# Shaping a nanobody against a Eubacteriales DNA-binding protein

A tyrosine sits on a helix of our target, a DNA-binding protein from Eubacteriales, in a site that mixes nonpolar side chains with several glutamates. The binder is a nanobody whose three variable loops, CDR1 to CDR3, all face this site. Every structure and effect described here comes from computer prediction, not measurement.

Target: MSKSEKLPENIKPEMIGEKRYVRISEGARRYSVSPNTFRMMAAEAHAIIHVRRIVLIDTKMIDEYLEAFREE

Starting nanobody: QVQLVESGGGSVQAGGSLRLSCAASGSISAITKMGWYRQAPGKQRELVAAIFGSGEIEYADFVKGRFTISRDNAKNTVYLQMNSLKPEDTAVYYCKALILIYEGGPSLKIYWGQGTQVTVSS

This is the structural model for those sequences.
Amino acid sequence: MSKSEKLPENIKPEMIGEKRYVRISEGARRYSVSPNTFRMMAAEAHAIIHVRRIVLIDTKMIDEYLEAFREE
Amino acid sequence: QVQLVESGGGSVQAGGSLRLSCAASGSISAITKMGWYRQAPGKQRELVAAIFGSGEIEYADFVKGRFTISRDNAKNTVYLQMNSLKPEDTAVYYCKALILIYEGGPSLKIYWGQGTQVTVSS
Repeated sequence: MSKSEKLPENIKPEMIGEKRYVRISEGARRYSVSPNTFRMMAAEAHAIIHVRRIVLIDTKMIDEYLEAFREE
Repeated sequence: QVQLVESGGGSVQAGGSLRLSCAASGSISAITKMGWYRQAPGKQRELVAAIFGSGEIEYADFVKGRFTISRDNAKNTVYLQMNSLKPEDTAVYYCKALILIYEGGPSLKIYWGQGTQVTVSS
């Protein structure tokens, strides 16, 4: 591992985690869908949050939405 | 508390028809998806039909136009009109819904009915 890839010694695993609230572009990448598909999912899941000039997607709601499509 | 109650199951001869109903009751903020699954003895539960809050409808391939799902939004009820029934349609039919509730915040929860038996004799 090169010197440029070494993590600082004081970084703990819990400091490196997934954001609960994401923008549509990040969510589309994280969930492996197109931005249009992610936007539709978020609307159906009631996951869209407007705060000031920002639109955020609550990924807890996305995860709960996806469980309805899990094969038995 | 949310409950799903199915009705309309029964016995019919091949070629006959049945209409299933599923009513959702309780503290419901929205219904994201509602529909029907079936399970025959020794088989896995499989999708039959579903309708989304948007009105989009999904049917399993085996339906082939024989079944029609519909919804009455005012009653939080979905219906499955089953025509041209075949012996292979014999199964327990379950209602399933994905419902928005508030318990200290929003949550999407999956609910199942207890099932209603459909029996199609030749």

Numbering is sequential along each chain and follows no antibody scheme. Each variant makes two changes to the incumbent, the best design so far, and is compared with it. Changes are always in the nanobody, and the target's residues are marked as such.

## CDR1, CDR2 and the patch around target E44

We begin with T32V and E56R. In CDR1, T32 lies against target E44 and Y65 and hydrogen-bonds to the E44 backbone. In CDR2, E56 holds a negative charge close to that same glutamate. Predicted binding is stronger, and this variant becomes the incumbent. R56 forms a salt bridge with target E44 and rests on M40, while V32 keeps only the Y65 contact. Binder F52 gains a contact with target E44, and binder A30 eases away from target H46. Turning repulsion into attraction is the likeliest benefit, though the two changes are not separated.

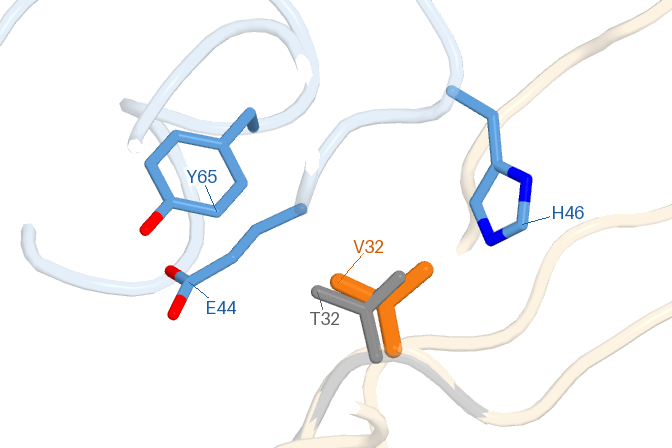
T32V beside target E44, H46 and Y65, with the old side chain gray, the new one orange and the target's residues blue. In every panel, a dashed line is a polar contact in that particular model; only those that persist from model to model count as bonds in the text.

V32Y and R56H revisit both positions, replacing the valine on target Y65 and the arginine on target M40 and E44. The modelled interface deteriorates sharply, and the nanobody can no longer be placed with confidence. Tyrosine may be too bulky here, and histidine is shorter than arginine and mostly uncharged.

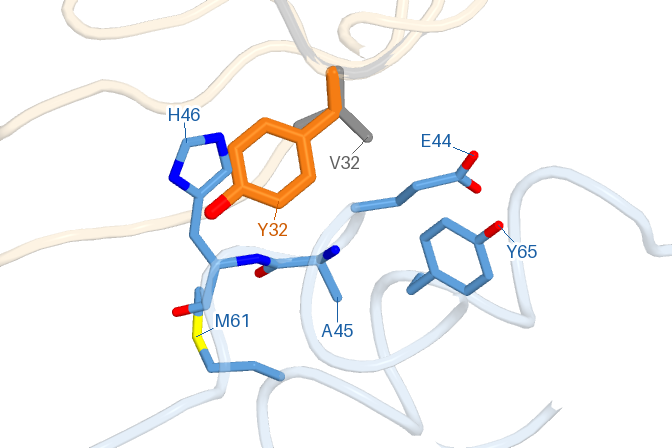
V32Y laid onto the earlier design's pose, with target E44, A45, H46, M61 and Y65.

S54G removes a CDR2 side chain that grazes target E44, while L100V shortens the CDR3 leucine lying against target H46. The result is expected to be a much weaker binder. G54 has no lasting contact, V100 still reaches target H46, and binder I110 loses a contact with target E67. These small shifts do not explain so large a drop.

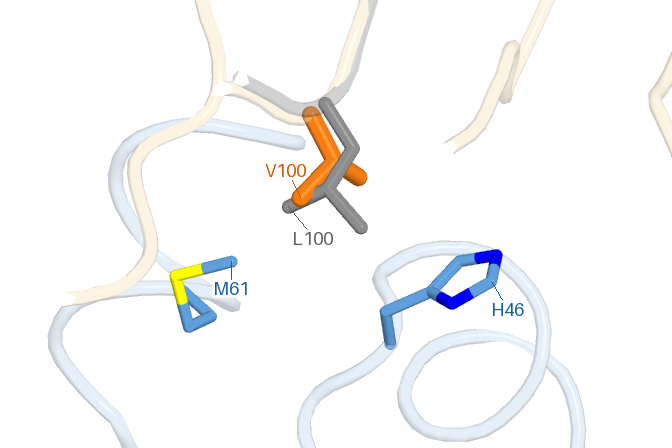
L100V with target H46 and M61.

## CDR3 and the helix from target K60 to F69

Next come P106E and S107H. P106 rests on target M61 and hydrogen-bonds through its backbone to target K60, while S107 only brushes target K60, M61 and E64. The pair is predicted to diminish binding greatly, leaving no reliable binding geometry. Proline restricts the backbone, so its removal may loosen the loop, and glutamate is a poor partner for methionine.

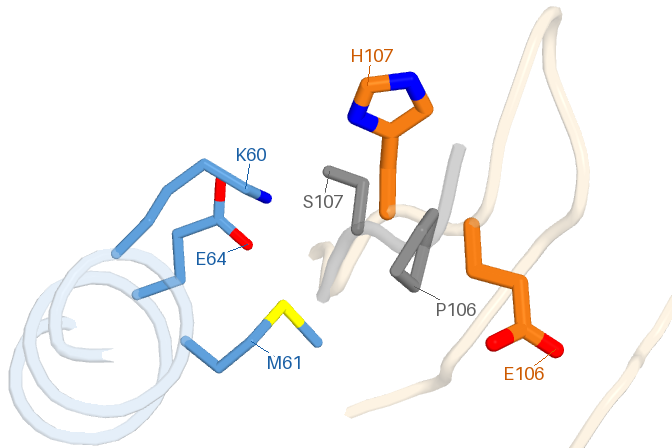
P106E and S107H laid onto the earlier design's pose, with target K60, M61 and E64.

K96E reverses the charge of a lysine that hydrogen-bonds to the backbone of target A68, and L98Y enlarges a leucine touching target Y65 and A68. Predicted binding is far weaker, and the arrangement of the complex becomes uncertain. A glutamate side chain cannot donate that hydrogen bond, and tyrosine may crowd the helix.

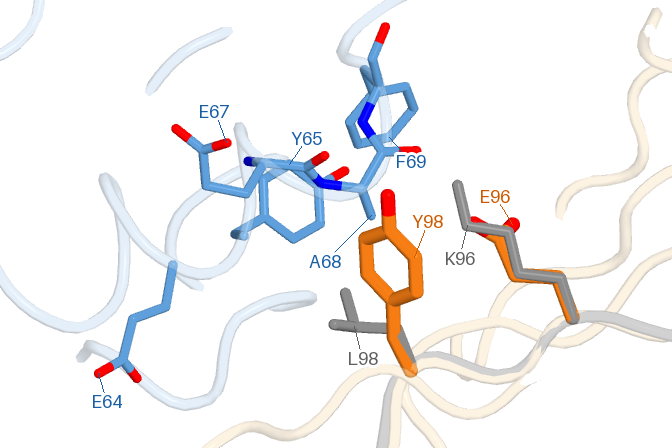
L98Y and K96E laid onto the earlier design's pose, with target E64, Y65, E67, A68 and F69.

V32Y with K33F puts two rings into CDR1, where V32 meets target Y65 and K33 meets target F69. This variant is expected to be a far weaker binder, with no dependable placement. Aromatic partners look attractive on paper, but rings need room. Both variants containing Y32 fare alike, which casts suspicion on it without clearing the accompanying changes.

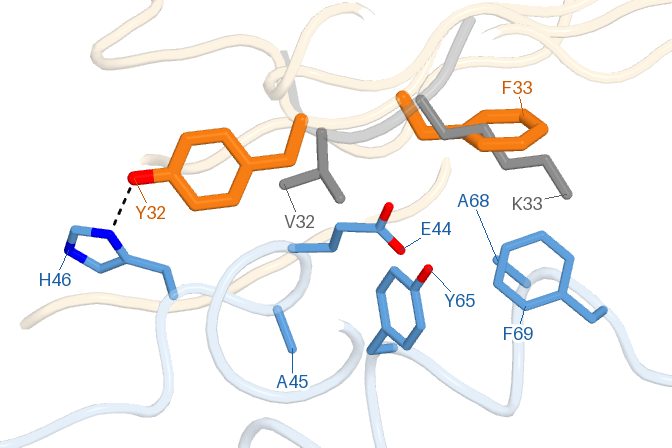
V32Y and K33F with target E44, A45, H46, Y65, A68 and F69.

R56K keeps a positive charge at the salt bridge to target E44, and P106T replaces the proline on target M61. The modelled interface deteriorates severely, and the binding mode is left unresolved. Lysine lacks arginine's reach and its broad hydrogen-bonding tip, but losing the proline's rigidity could equally be responsible.

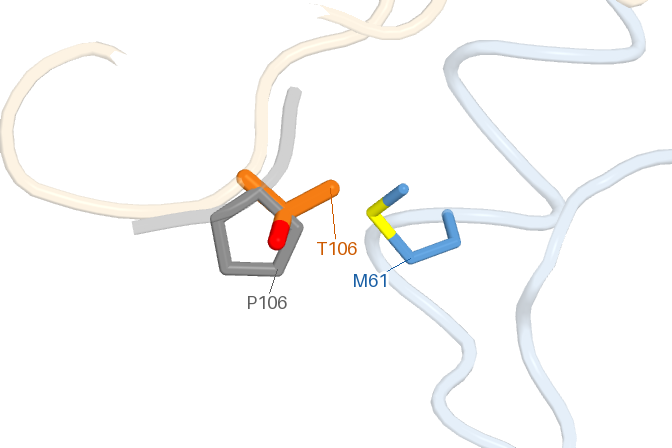
P106T laid onto the earlier design's pose, with target M61.

K33A trims the lysine lying against target F69, and Y102R replaces a CDR3 tyrosine that has no regular contact with the target. Together they are predicted to boost binding, and both are carried forward in the new incumbent. A33 no longer holds a contact, and R102 just skims target H46, so the contacts offer little explanation. Removing a charge from beside a nonpolar ring may help, as may adding one near an acidic site.

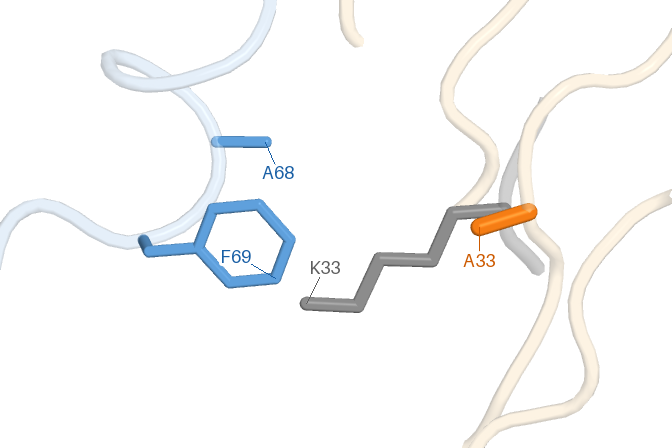
K33A with target A68 and F69.

## Binder position 56 and the surrounding loops

A30T enlarges an alanine that sits lightly against target H46, while R56A cuts back the arginine on target M40 and E44. Predicted binding is weaker. T30 makes fuller contact with target H46, but A56 no longer engages the target. The added packing probably cannot make up for the missing salt bridge.

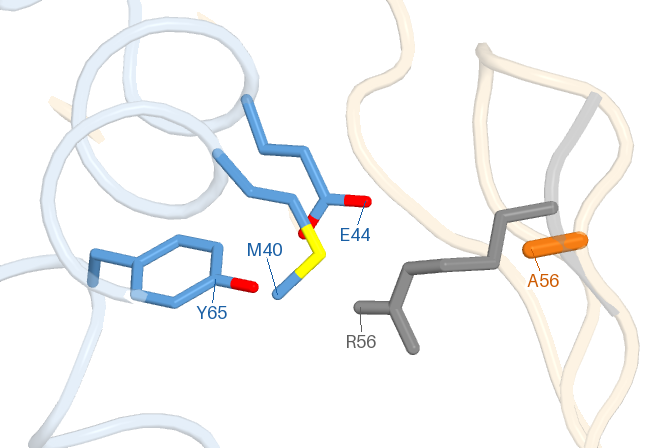
R56A with target M40, E44 and Y65.

R56E restores the original glutamate in place of the bridge to target E44, and L100Y sets a ring where leucine meets target H46. We expect a much weaker binder, and no convincing complex emerges. Charge repulsion presumably returns. Yet the starting design has a defined interface despite E56, so the bulk of Y100 may also contribute.

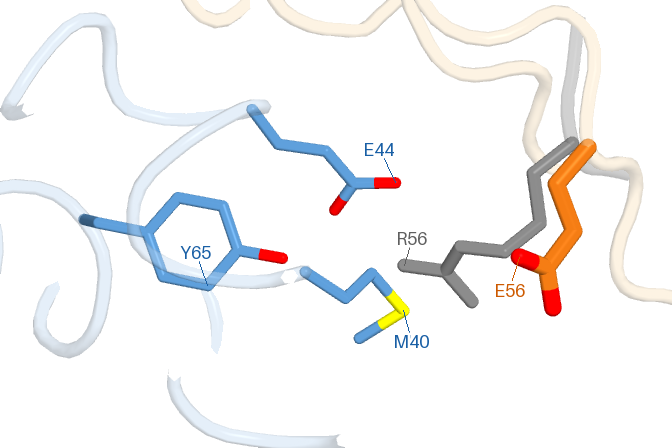
R56E laid onto the earlier design's pose, with target M40, E44 and Y65.

R56M offers a long, neutral side chain where arginine touches target M40 and E44. It comes with S107K, at the serine that skirts target K60, M61 and E64. The modelled interface deteriorates markedly. M56 finds no stable partner, and K107 stays as peripheral as the serine, forming no salt bridge with target E64. Length without charge seems insufficient at position 56, although the lysine may carry its own cost.

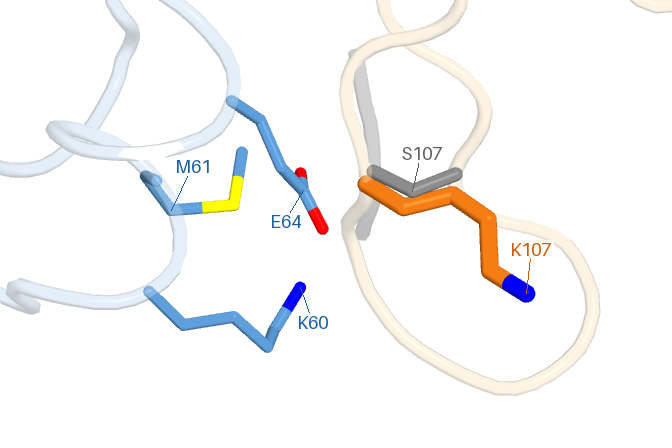
S107K with target K60, M61 and E64.

F52R replaces the CDR2 ring that spans target E44 and F69, and P106M replaces the proline beside target K60 and M61. Predicted binding is much weaker, with the nanobody's position in doubt. A second arginine near target E44 might seem useful, but it gives up a ring-to-ring contact. Methionine, although nonpolar, cannot constrain a loop as proline does.

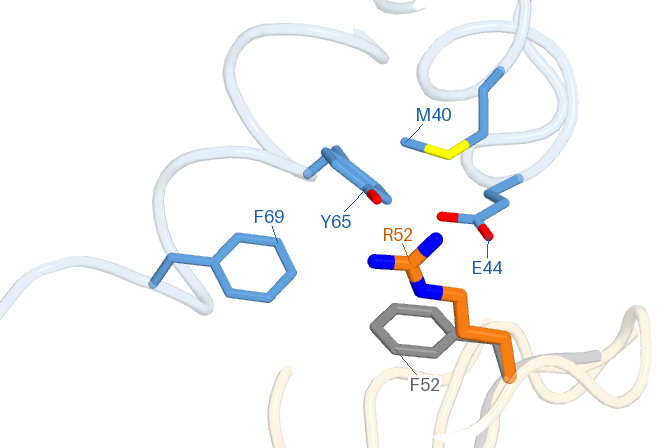
F52R laid onto the earlier design's pose, with target M40, E44, Y65 and F69.

## The nonpolar contacts around target Y65 and A68

A30G removes the methyl group near target H46. L108Q alters a CDR3 leucine that nestles among target A45, M61, E64 and Y65, with a backbone hydrogen bond to E64. These changes are predicted to diminish binding substantially. G30 loses touch with the target. Q108 adds hydrogen bonds to the backbones of target A45 and M61 and keeps the other contacts, except that with Y65. New hydrogen bonds need not pay for burying a polar group where a leucine fits.

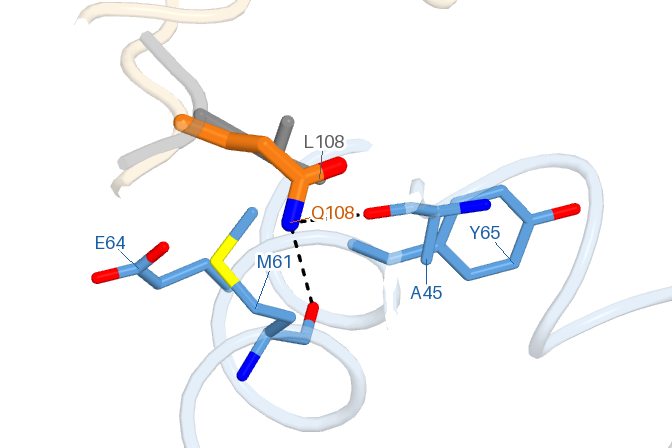
L108Q with target A45, M61, E64 and Y65.

L100G and L108S shrink two leucines, one on target H46 and the other among target A45, M61, E64 and Y65. The outcome is expected to be a far weaker binder, and it has no trustworthy placement. Much nonpolar surface disappears at once, and glycine probably makes CDR3 floppier too.

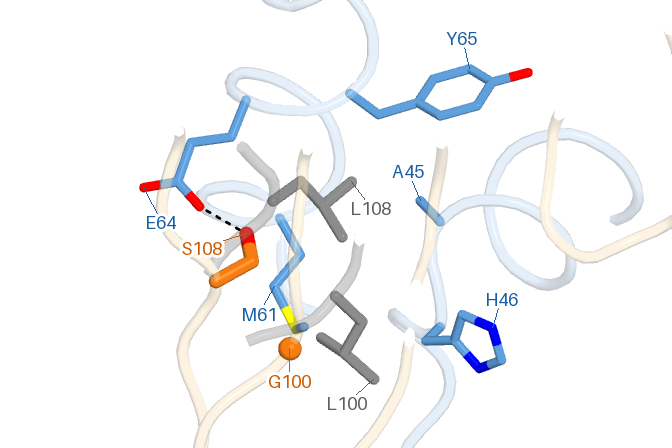
L108S and L100G with target A45, H46, M61, E64 and Y65.

F52G removes the ring touching target E44 and F69, while I110L reshapes the CDR3 side chain on target A68. The modelled interface deteriorates greatly. L110 preserves its contact, but G52 makes none that persists, and binder R56 comes away from target M40. The missing ring is the likelier cause, since it may both cover the target and support the arginine.

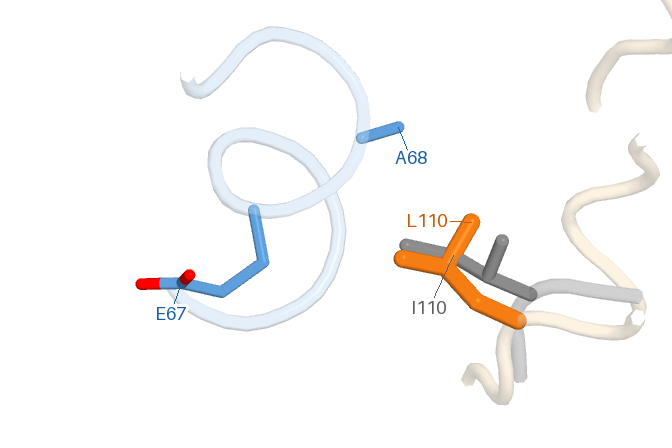
I110L with target E67 and A68.

R56F and L98F put phenylalanine in place of the arginine on target M40 and E44 and the leucine on target Y65 and A68. Predicted binding is far weaker. F56 fails to engage the target, so the salt bridge is gone. F98 keeps both of leucine's partners, but binder I110 loses target A68, perhaps nudged aside by the larger ring.

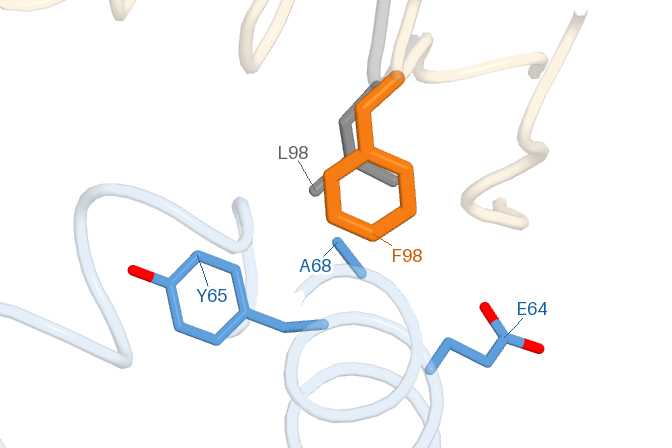
L98F with target E64, Y65 and A68.

L98M and L108F exchange the two leucines that share target Y65 for other nonpolar residues. The pair is predicted to diminish binding heavily, and the model settles on no clear orientation. Hydrophobicity alone appears not to suffice: methionine is more flexible than leucine, and phenylalanine may be too large for the space beside target A45 and M61.

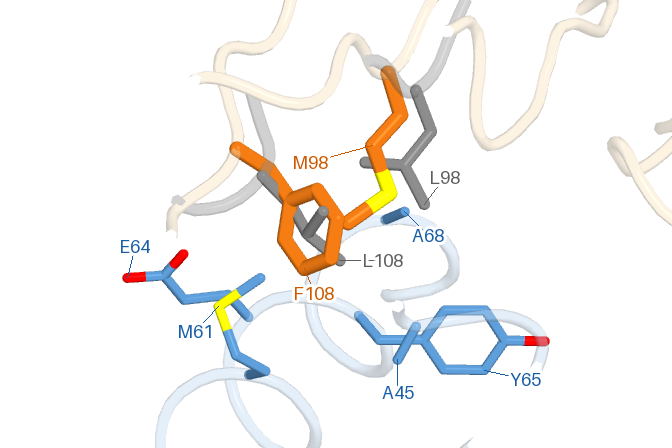
L108F and L98M with target A45, M61, E64, Y65 and A68.

## The interface as a whole

The best design carries T32V, K33A, E56R and Y102R. It is expected to be a much stronger binder than the starting nanobody, and its interface is predicted with moderate confidence.

Final nanobody: QVQLVESGGGSVQAGGSLRLSCAASGSISAIVAMGWYRQAPGKQRELVAAIFGSGRIEYADFVKGRFTISRDNAKNTVYLQMNSLKPEDTAVYYCKALILIREGGPSLKIYWGQGTQVTVSS

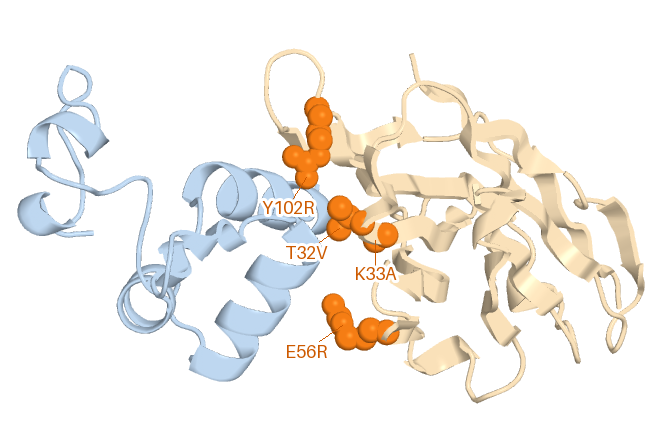
The final complex, with the target pale blue, the binder pale orange and the side chains that differ from the start as orange spheres.

Because every change comes in a pair, preferences at single positions remain inferences. The predictions favor moderately sized aliphatic side chains along the target's helix: binder V32, L98 and L108 around target Y65, with binder I110 on target A68 and binder L100 on target H46. They also favor proline at binder position 106, against target M61, and a hydrogen-bond donor such as binder K96 for the backbone of target A68.

On the CDR2 side, they favor arginine at position 56 to pair with target E44 and cover M40, with the ring of binder F52 spanning target E44 and F69. A33 and R102 are favored together, though neither makes a firm contact.

The predictions argue against an acidic or neutral residue at binder position 56, larger rings at 32, 98, 100 or 108, polar replacements for L108, and the loss of F52 or P106. What they favor for this target is close-fitting nonpolar packing with a well-placed positive charge beside it.